The target was a methyltransferase sequence from Panagrellus redivivus, possibly a single domain of the protein, and the binder was a 94-residue minibinder.

Target: MICNAPVFKALKSFDVKEPTFPSVSTWIETFVEAECTSLERFEVTDAILSSFEIDKKIFLKFFKAQRDNFIFIFSLAFETDWYDFTKLLENLLGEHFECGEIDDSKQKKAVHVHFKTGMRWEYTLRNDLTSLHIP

Starting design: HRSPRQEEALRRLDELIARGAARALELSTDERIEVVRRLRDLVLEISDSPDIKAQAELYRRSFSDSIASAKSNDEAAATLIMALKQFRLLADRS

Co-folded model of the target and the binder:
């Protein structure tokens, strides 16, 4: 009933500003439950370390369900502990995503991490998860 | 364990949730905020727990603020749907 609401079939953009309730993880789970596939953008504004505490299987399911131009953005509040941040990021993205240089000439499905310094990291699905299927 | 009065409040909560979900896209910002307020009030009737009651007020404030600041009608409606879900879960913890 709640997960069948029509809004989840057409939603294009969603923004979560930390500190938020419910958590980012709860929002992701809800979009998966609602079978939302329409998103072009999901942004976590002022992201903190706990913003990255998402089950990687649920995150992957959410990410893969979206359109080919979908961008998930973590815009950091900054001042993060580099070591703890790197571990959280590897836990969430390391298995199924690869980090690369942002190519502004292509709009492709990705996870972005935006630092307060202006530095940006881009994660895309590893080739085995985006392999061409040739009949 | 719930009294008959608390069981009636829970039934009213489920009715409000059903109507709120069905009308989430068509409601105005003020109407969505009023639904959130009524959700809080019903949880206050359902629960004897001071902690749950305090959380219900925090939920009301947070969801009302999020609905008021939503960047689009679709975001506000999605936020109301989340509020319906979260208030129901809070009632279940009572």
């Amino acid at each position: 009933m709640i997960c069948n609401a029509p809004v989840f079939k057409a939603l294009k953009s969603f923004d979560v500003k930390e500190p938020t309730f419910p958590s980012v993880s709860t929002w992701i789970e809800t979009f998966v439950e609602a079978e939302c596939t329409s998103l072009e953008r999901f942004e976590v504004t002022d992201a903190i370390l706990s913003s990255f505490e998402i089950d990687k299987k649920i995150f992957l399911k959410f990410f893969k369900a979206q359109r080919d131009n979908f961008i998930f953005i973590f815009s950091l509040a900054f001042e993060t502990d580099w070591y703890d941040f790197t571990k959280l990021l590897e836990n969430l993205l390391g298995e199924h995503f690869e980090c690369g240089e942002i190519d502004d000439s292509k709009q492709k499905k990705a996870v972005h991490v935006h630092f307060k310094t202006g530095m940006r990291w881009e994660y895309t699905l590893r080739n085995d998860l985006t392999s061409l299927h040739i009949p | 364990h719930r009294s008959p009065r608390q069981e009636e409040a829970l039934r009213r909560l489920d009715e409000l949730i059903a109507r709120g979900a069905a009308r989430a896209l068509e409601l105005s910002t003020d109407e969505r905020i009023e639904v959130v307020r009524r959700l809080r009030d019903l949880v206050l009737e359902i629960s004897d727990s001071p902690d749950i009651k305090a959380q219900a007020e925090l939920y009301r404030r947070s969801f009302s603020d999020s609905i008021a600041s939503a960047k689009s009608n679709d975001e506000a409606a999605a936020t109301l749907i989340m509020a319906l879900k979260q208030f129901r879960l809070l009632a279940d913890r009572s």

All structures and outcomes here were computed by comparing predicted complexes, and none was measured.

The binder met the target mainly through helix 4. There, A78 lay against target V7 and F8, I81 against I2, A5 and F8, and M82 against P22, T26, W27 and T30. Binder E75 rested on target F14, D74 on V7, and Q86 on F21 and P22. From helix 1, I17 reached target I2 and L25 covered P6 and V7, while Y59 and F63 of helix 3 met target F21. Salt bridges joined binder K71 to target D15 and binder K85 to target E33.

## Step 1: E75Y+K85M

Predicted affinity following E75Y+K85M turned out lower. On helix 4, Y75 kept the contact with target F14 and added a hydrogen bond to the D15 backbone. M85 traded the salt bridge with target E33 for contact with I2 and T30. Elsewhere, binder K71 lost its salt bridge, D74 left target V7, and A78 left F8. These losses may have outweighed the gains, and the start remained the working design.

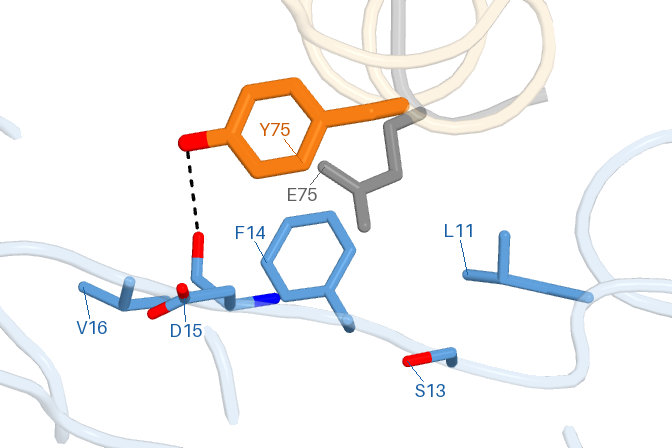
E75Y near target S13, F14 and D15, with the old side chain gray, the new one orange and target residues blue. Throughout, dashed lines are the polar contacts of just the one model drawn; the text goes by what most predictions agree on, which may be fewer bonds.

## Step 2: A77Q

A77Q left the design a far weaker predicted binder. The alanine on helix 4 had only grazed target V7, and with glutamine the complex could not be placed reliably. A longer, polar side chain may have fitted poorly beside that nonpolar residue. A77 stayed.

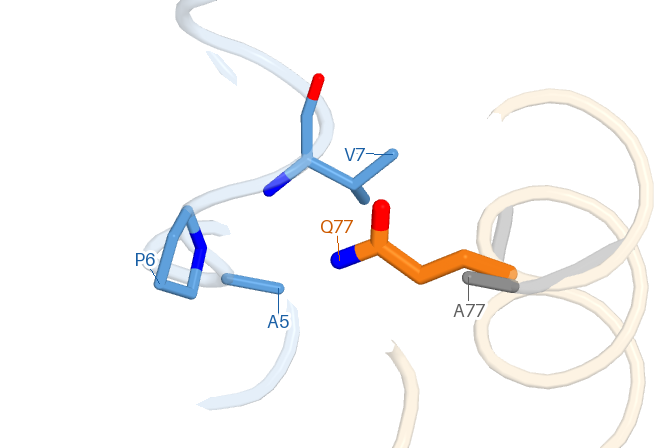
A77Q laid onto the earlier pose, beside target A5, P6 and V7.

## Step 3: A78Y

With A78Y, modelled binding weakened sharply. The alanine's methyl group had sat against target V7 and F8, whereas the tyrosine variant gave no dependable arrangement. The ring probably needed more room than this spot offered, and the swap was dropped.

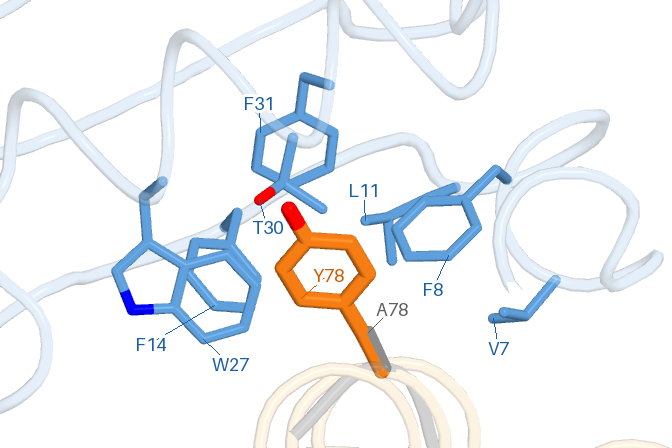
A78Y laid onto the earlier pose, among target V7, F8, L11, F14 and W27.

## Step 4: A78E

I'd call A78E a loser for predicted binding. The binder adopted a different pose, in which E78 merely brushed target T117 and no longer met V7 and F8. Burying a carboxylate against nonpolar side chains is costly, which could explain the move. Alanine was retained.

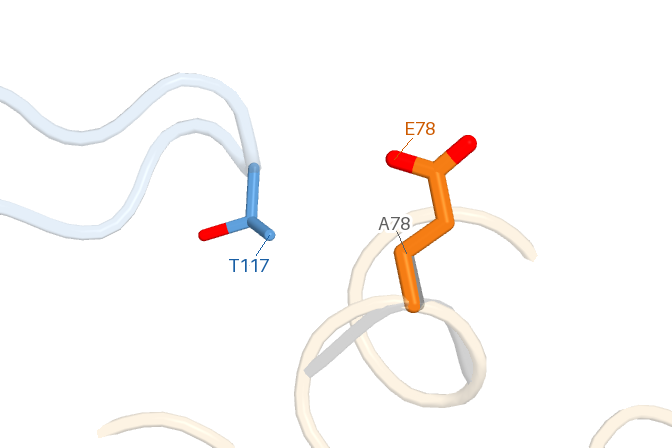
A78E near target T117, with the old binder laid onto the new pose.

## Step 5: K71V

Note: K71V was expected to strengthen the complex greatly. This loop lysine had formed a salt bridge with target D15, while valine made no lasting contact with the target, so the contacts did not explain the gain. Exposed salt bridges often contribute little, and valine may have altered how the loop set up helix 4. K71V entered the working design.

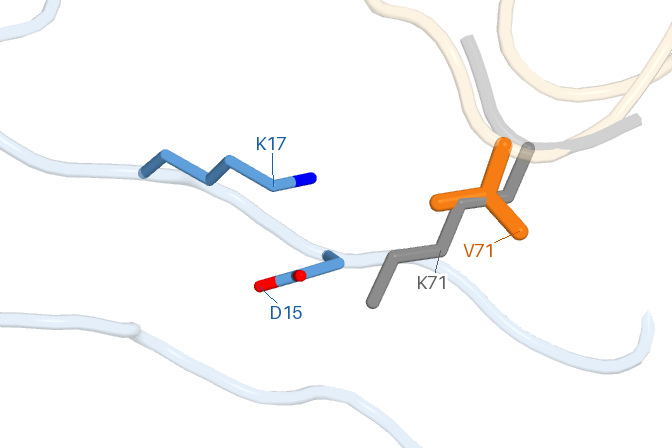
K71V near target D15 and K17.

## Step 6: T79F+K85L

Computed affinity following T79F+K85L came out higher. On helix 4, T79 had scarcely reached target F14 and W27, and phenylalanine now lay against both rings. L85 met target I2, giving up lysine's hydrogen bond to T30 and salt bridge with E33. Binder E75 also gained a hydrogen bond to the target D15 backbone. Greater burial of nonpolar surface was a plausible cause, though neither swap was isolated. Both were carried forward.

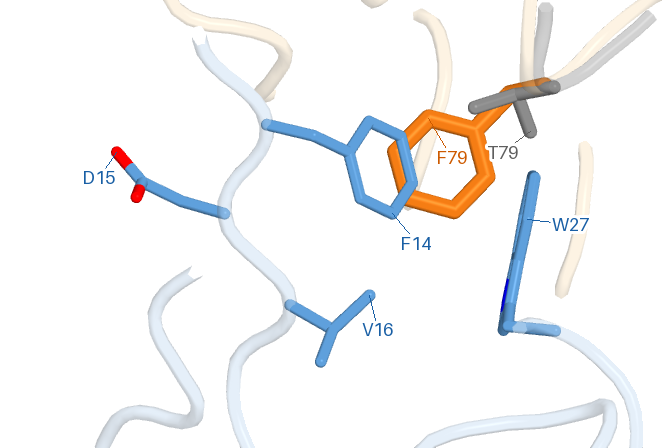
T79F beside target F14, D15, V16 and W27.

## Step 7: L25M+M82E

L25M+M82E made for a much weaker binder in the prediction. Binder L25 had covered target P6 and V7, and M82 had nestled among P22, W27 and T30. The variant had no trustworthy placement. I suspected the charge introduced into the largely nonpolar site around 82, but L25M could have contributed. Neither was kept.

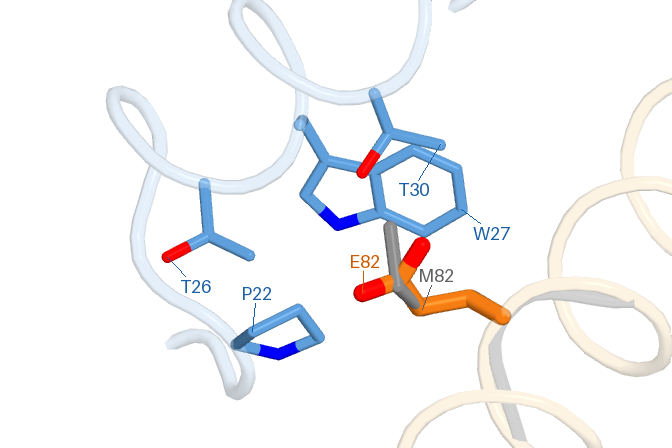
M82E laid onto the earlier pose, among target P22, T26, W27 and T30.

## Step 8: D74Q

With D74Q, predicted binding held about steady. Both side chains only skimmed target V7 and L11 from helix 4, although binder A77 settled against V7 in the variant. The charge at this peripheral position seemed to matter little. The working design kept D74.

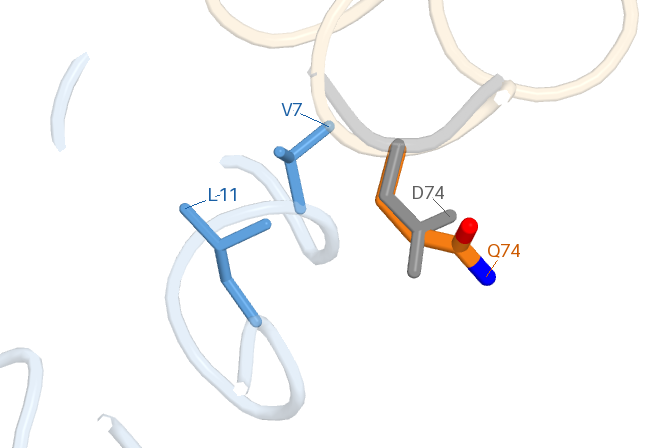
D74Q near target V7 and L11.

## Step 9: L85F

I'd count L85F a loser for modelled binding. Phenylalanine touched target I2 just as leucine had, and binder I81 also reached I2, so the contacts gave no clear reason. The rigid ring may have fitted less comfortably than an aliphatic chain. L85 stayed.

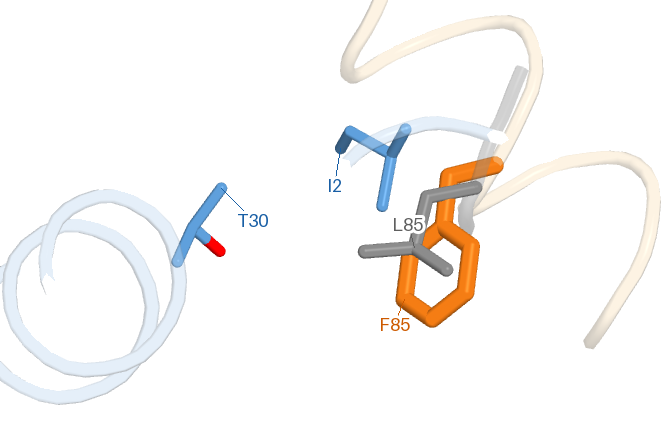
L85F beside target I2 and T30.

## Step 10: S62Y+M82R

Note: S62Y+M82R was expected to weaken the complex severely. S62 on helix 3 had been at the fringe of target F21, and M82 had contacted P22, W27 and T30. No reliable pose emerged. As in step 7, a charge at 82 accompanied a steep decline, suggesting that the site preferred a nonpolar residue, though crowding by Y62 was also possible. Both swaps were discarded.

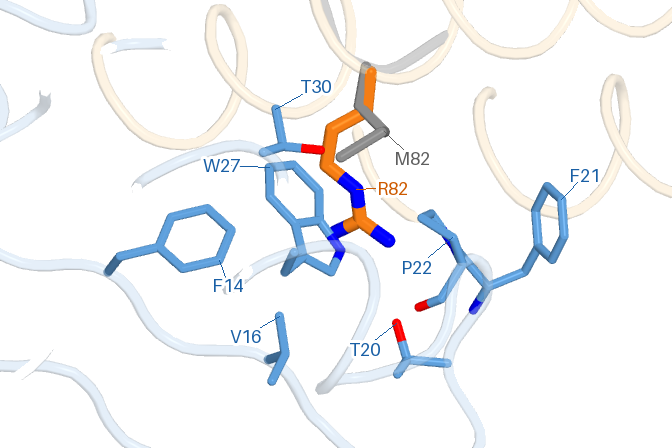
M82R laid onto the earlier pose, near target F21, P22, W27 and T30.

## Step 11: E75Q+F79M

Predicted affinity following E75Q+F79M was essentially unchanged. Q75 preserved the contact with target F14 and the hydrogen bond to the D15 backbone, and also leaned against D15. M79 covered target F14 and W27 as phenylalanine had. Binder I81 picked up target I2, and Q86 picked up P22. A flexible nonpolar chain apparently could stand in for the ring in this pairing, but the working design did not change.

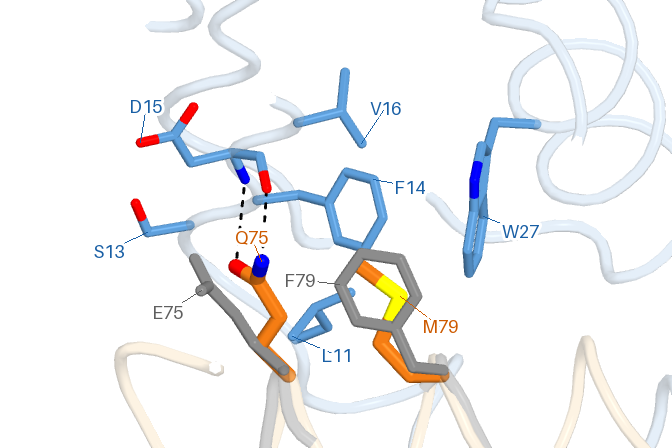
E75Q+F79M near target S13, F14, D15 and W27.

## Step 12: Y59L+M82I

Y59L+M82I left the design a far weaker modelled binder. L59 still met target F21. I82 kept target W27 and T30 but exchanged P22 for F8 and F31. Binder L58 and S62 came against target F21, with S62 hydrogen-bonding to its backbone, while binder F63 lost F21 and L25 lost P6.

The branched isoleucine may have shifted the whole fit, which would mean nonpolar character alone was insufficient at 82. Y59L could not be cleared of blame, and neither swap was kept.

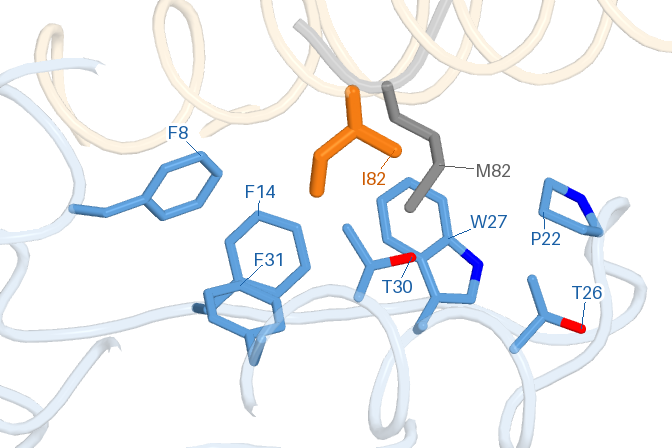
M82I among target F8, P22, W27, T30 and F31.

## Step 13: Y59H

With Y59H, computed binding stayed about level. Histidine rested against target F21 as tyrosine had, suggesting that a smaller ring sufficed at this helix 3 position. Y59 remained in the working design.

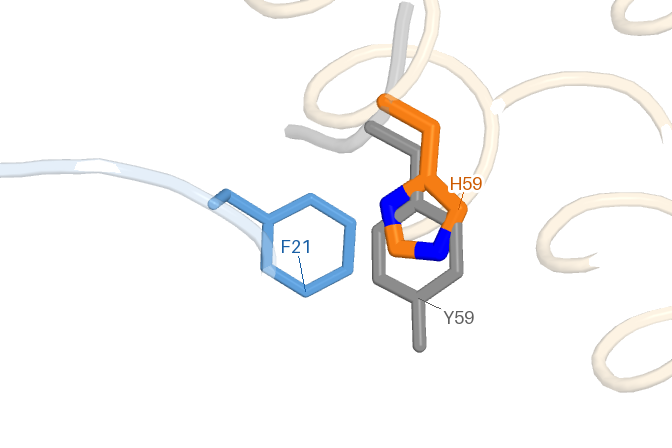
Y59H beside target F21.

## Step 14: E75Q+F79W

I'd call E75Q+F79W a winner for predicted binding. Q75 kept glutamate's contact with target F14 and its hydrogen bond to the D15 backbone. It added contact with S13, a hydrogen bond to the S13 backbone, and another to the D15 side chain. Unlike a carboxylate, an amide can both donate and accept hydrogen bonds, which suits an exposed strand bearing an aspartate.

W79 laid its broader ring against target F14 and W27. Since E75Q had brought no net gain alongside F79M, the benefit probably depended on tryptophan or on the combination. Both swaps joined the working design.

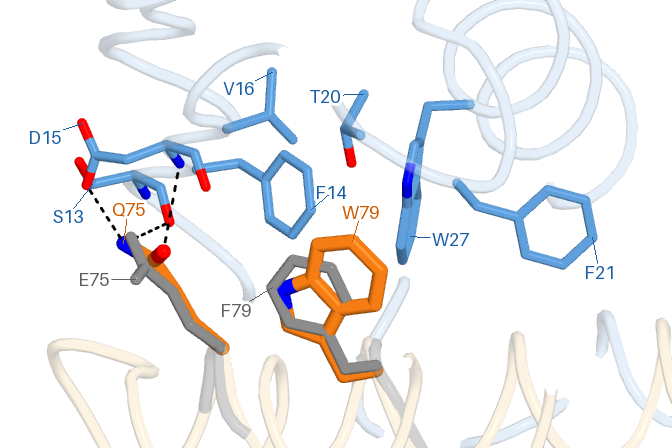
E75Q+F79W near target S13, F14, D15, V16 and W27.

## Step 15: F63T

Note: F63T was expected to weaken the complex. Phenylalanine on helix 3 had covered target F21 and P22, and the short, polar threonine held neither. Binder S62 gained a hydrogen bond to the target F21 backbone and Q86 met P22, but these apparently did not replace the lost nonpolar cover. F63 stayed.

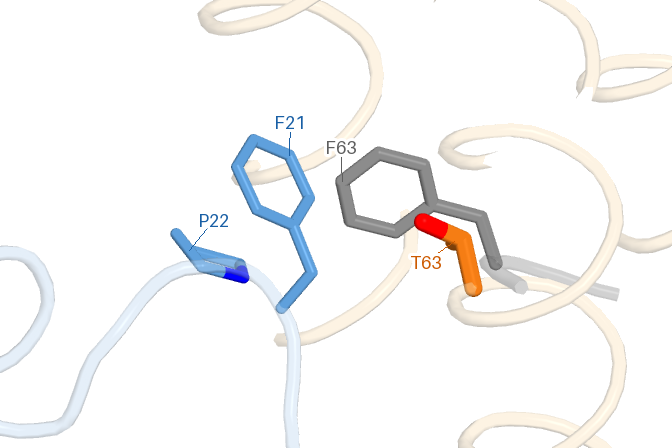
F63T near target F21 and P22.

## Step 16: L58R

Modelled affinity following L58R turned out about the same. Neither side chain made persistent contact with the target from this part of helix 3, which probably explained why the charge was tolerated. The swap was not adopted.

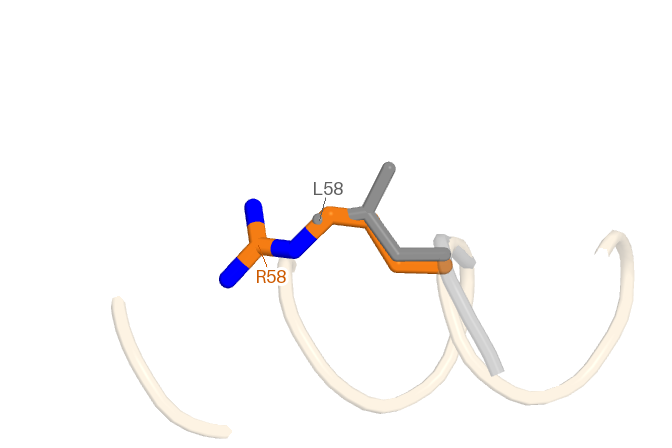
L58R, with no target residue close enough to be drawn.

## Step 17: D30E+L85K

D30E+L85K left the design a roughly equal binder in the prediction. Binder position 30, on helix 2, had no stable target contact before or after. K85 gave up target I2 and recovered the hydrogen bond to T30 and the salt bridge with E33, while binder I81 reached I2. Polar and nonpolar contacts at 85 thus seemed comparable, hinting that T79F had mattered more in step 6. The working design stood.

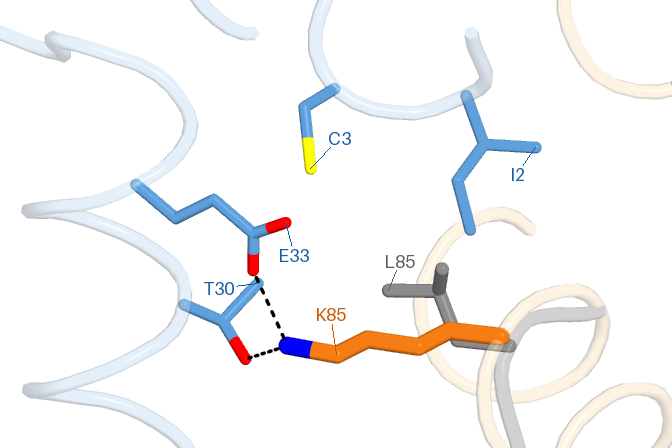
L85K near target I2, C3, T30 and E33.

## Step 18: A78L+Q86L

With A78L+Q86L, predicted binding weakened. A78 had by now been resting on target W27, and leucine spread across V7, F8, L11, F14, W27 and F31. L86 sat against target F21 and P22, which glutamine had only brushed. However, binder Q75 lost target S13, including the backbone hydrogen bond, and W79 lost F14.

The bulk at 78 may have pried its neighbors away, consistent with the tyrosine and glutamate results, although Q86L was not tested separately. The pair was dropped.

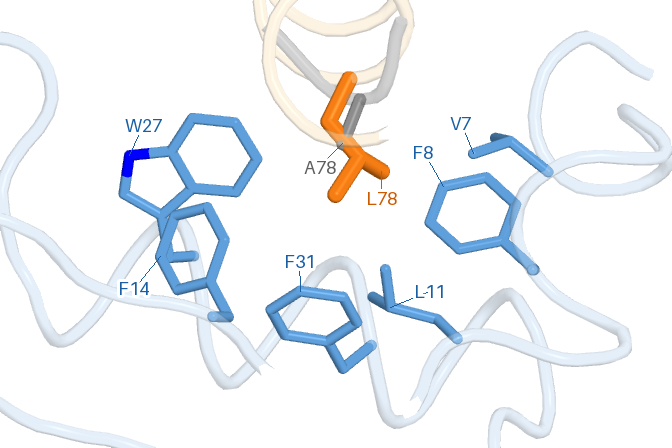
A78L among target V7, F8, L11, F14, W27 and F31.

## Step 19: Y59M+F63L

I'd call Y59M+F63L neutral for computed binding. Both new side chains stayed against target F21. Position 63 lost target P22, but binder Q86 closed in on F21 and P22. Sizable aliphatic residues apparently could cover this patch about as well as rings. The working design was left as it was.

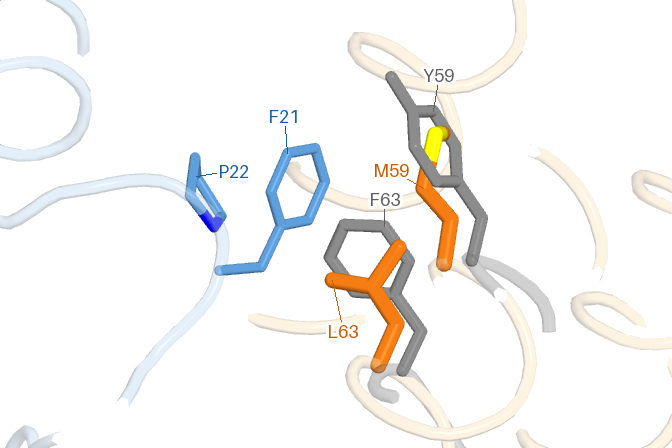
Y59M+F63L near target F21 and P22.

## What the predictions favored

The best design came from step 14 and differed from the start by K71V+E75Q+T79W+K85L. Its modelled interface was confident, and its predicted binding was far better than the starting design's.

Final design: HRSPRQEEALRRLDELIARGAARALELSTDERIEVVRRLRDLVLEISDSPDIKAQAELYRRSFSDSIASAVSNDQAAAWLIMALLQFRLLADRS

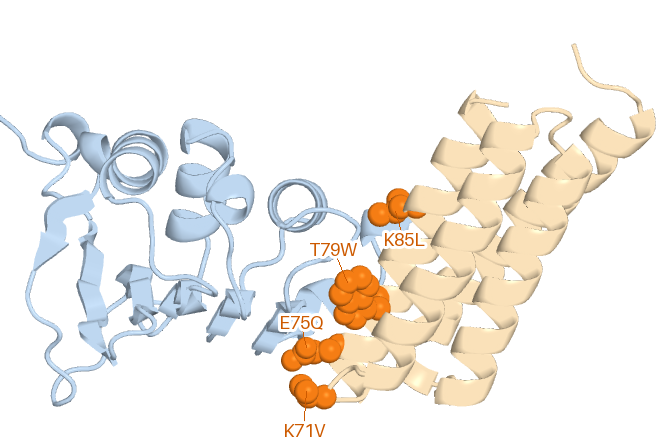
The whole final complex, with the target pale blue, the binder pale orange and side chains that differ from the start as orange spheres.

The predictions favored a largely nonpolar helix 4 with a polar edge. Binder position 79 did best with tryptophan against target F14 and W27, paired with glutamine at 75 to hydrogen-bond with S13 and D15. Methionine was preferred at 82, among target P22, T26, W27 and T30, though every replacement there came with another swap. Small alanines were favored at 77 and 78, beside target V7 and W27 respectively, while I81 covered A5 and F8. Position 85 accepted leucine toward target I2 or lysine toward T30 and E33.

Around that helix, binder I17, A21 and L25 covered target I2, P6 and V7. Target F21 was best served by a sizable nonpolar side chain at binder 63, with more latitude at 59. In the loop, valine at 71 was strongly favored over lysine despite the lost salt bridge.

The predictions argued against enlarging binder 77 or 78, placing a charge at 78, shrinking 63 to threonine, or putting phenylalanine at 85. They also disfavored the variants with a charged or branched residue at 82. Extra contacts were best avoided when they came at the expense of the fit against target S13, F14, F21 and P22.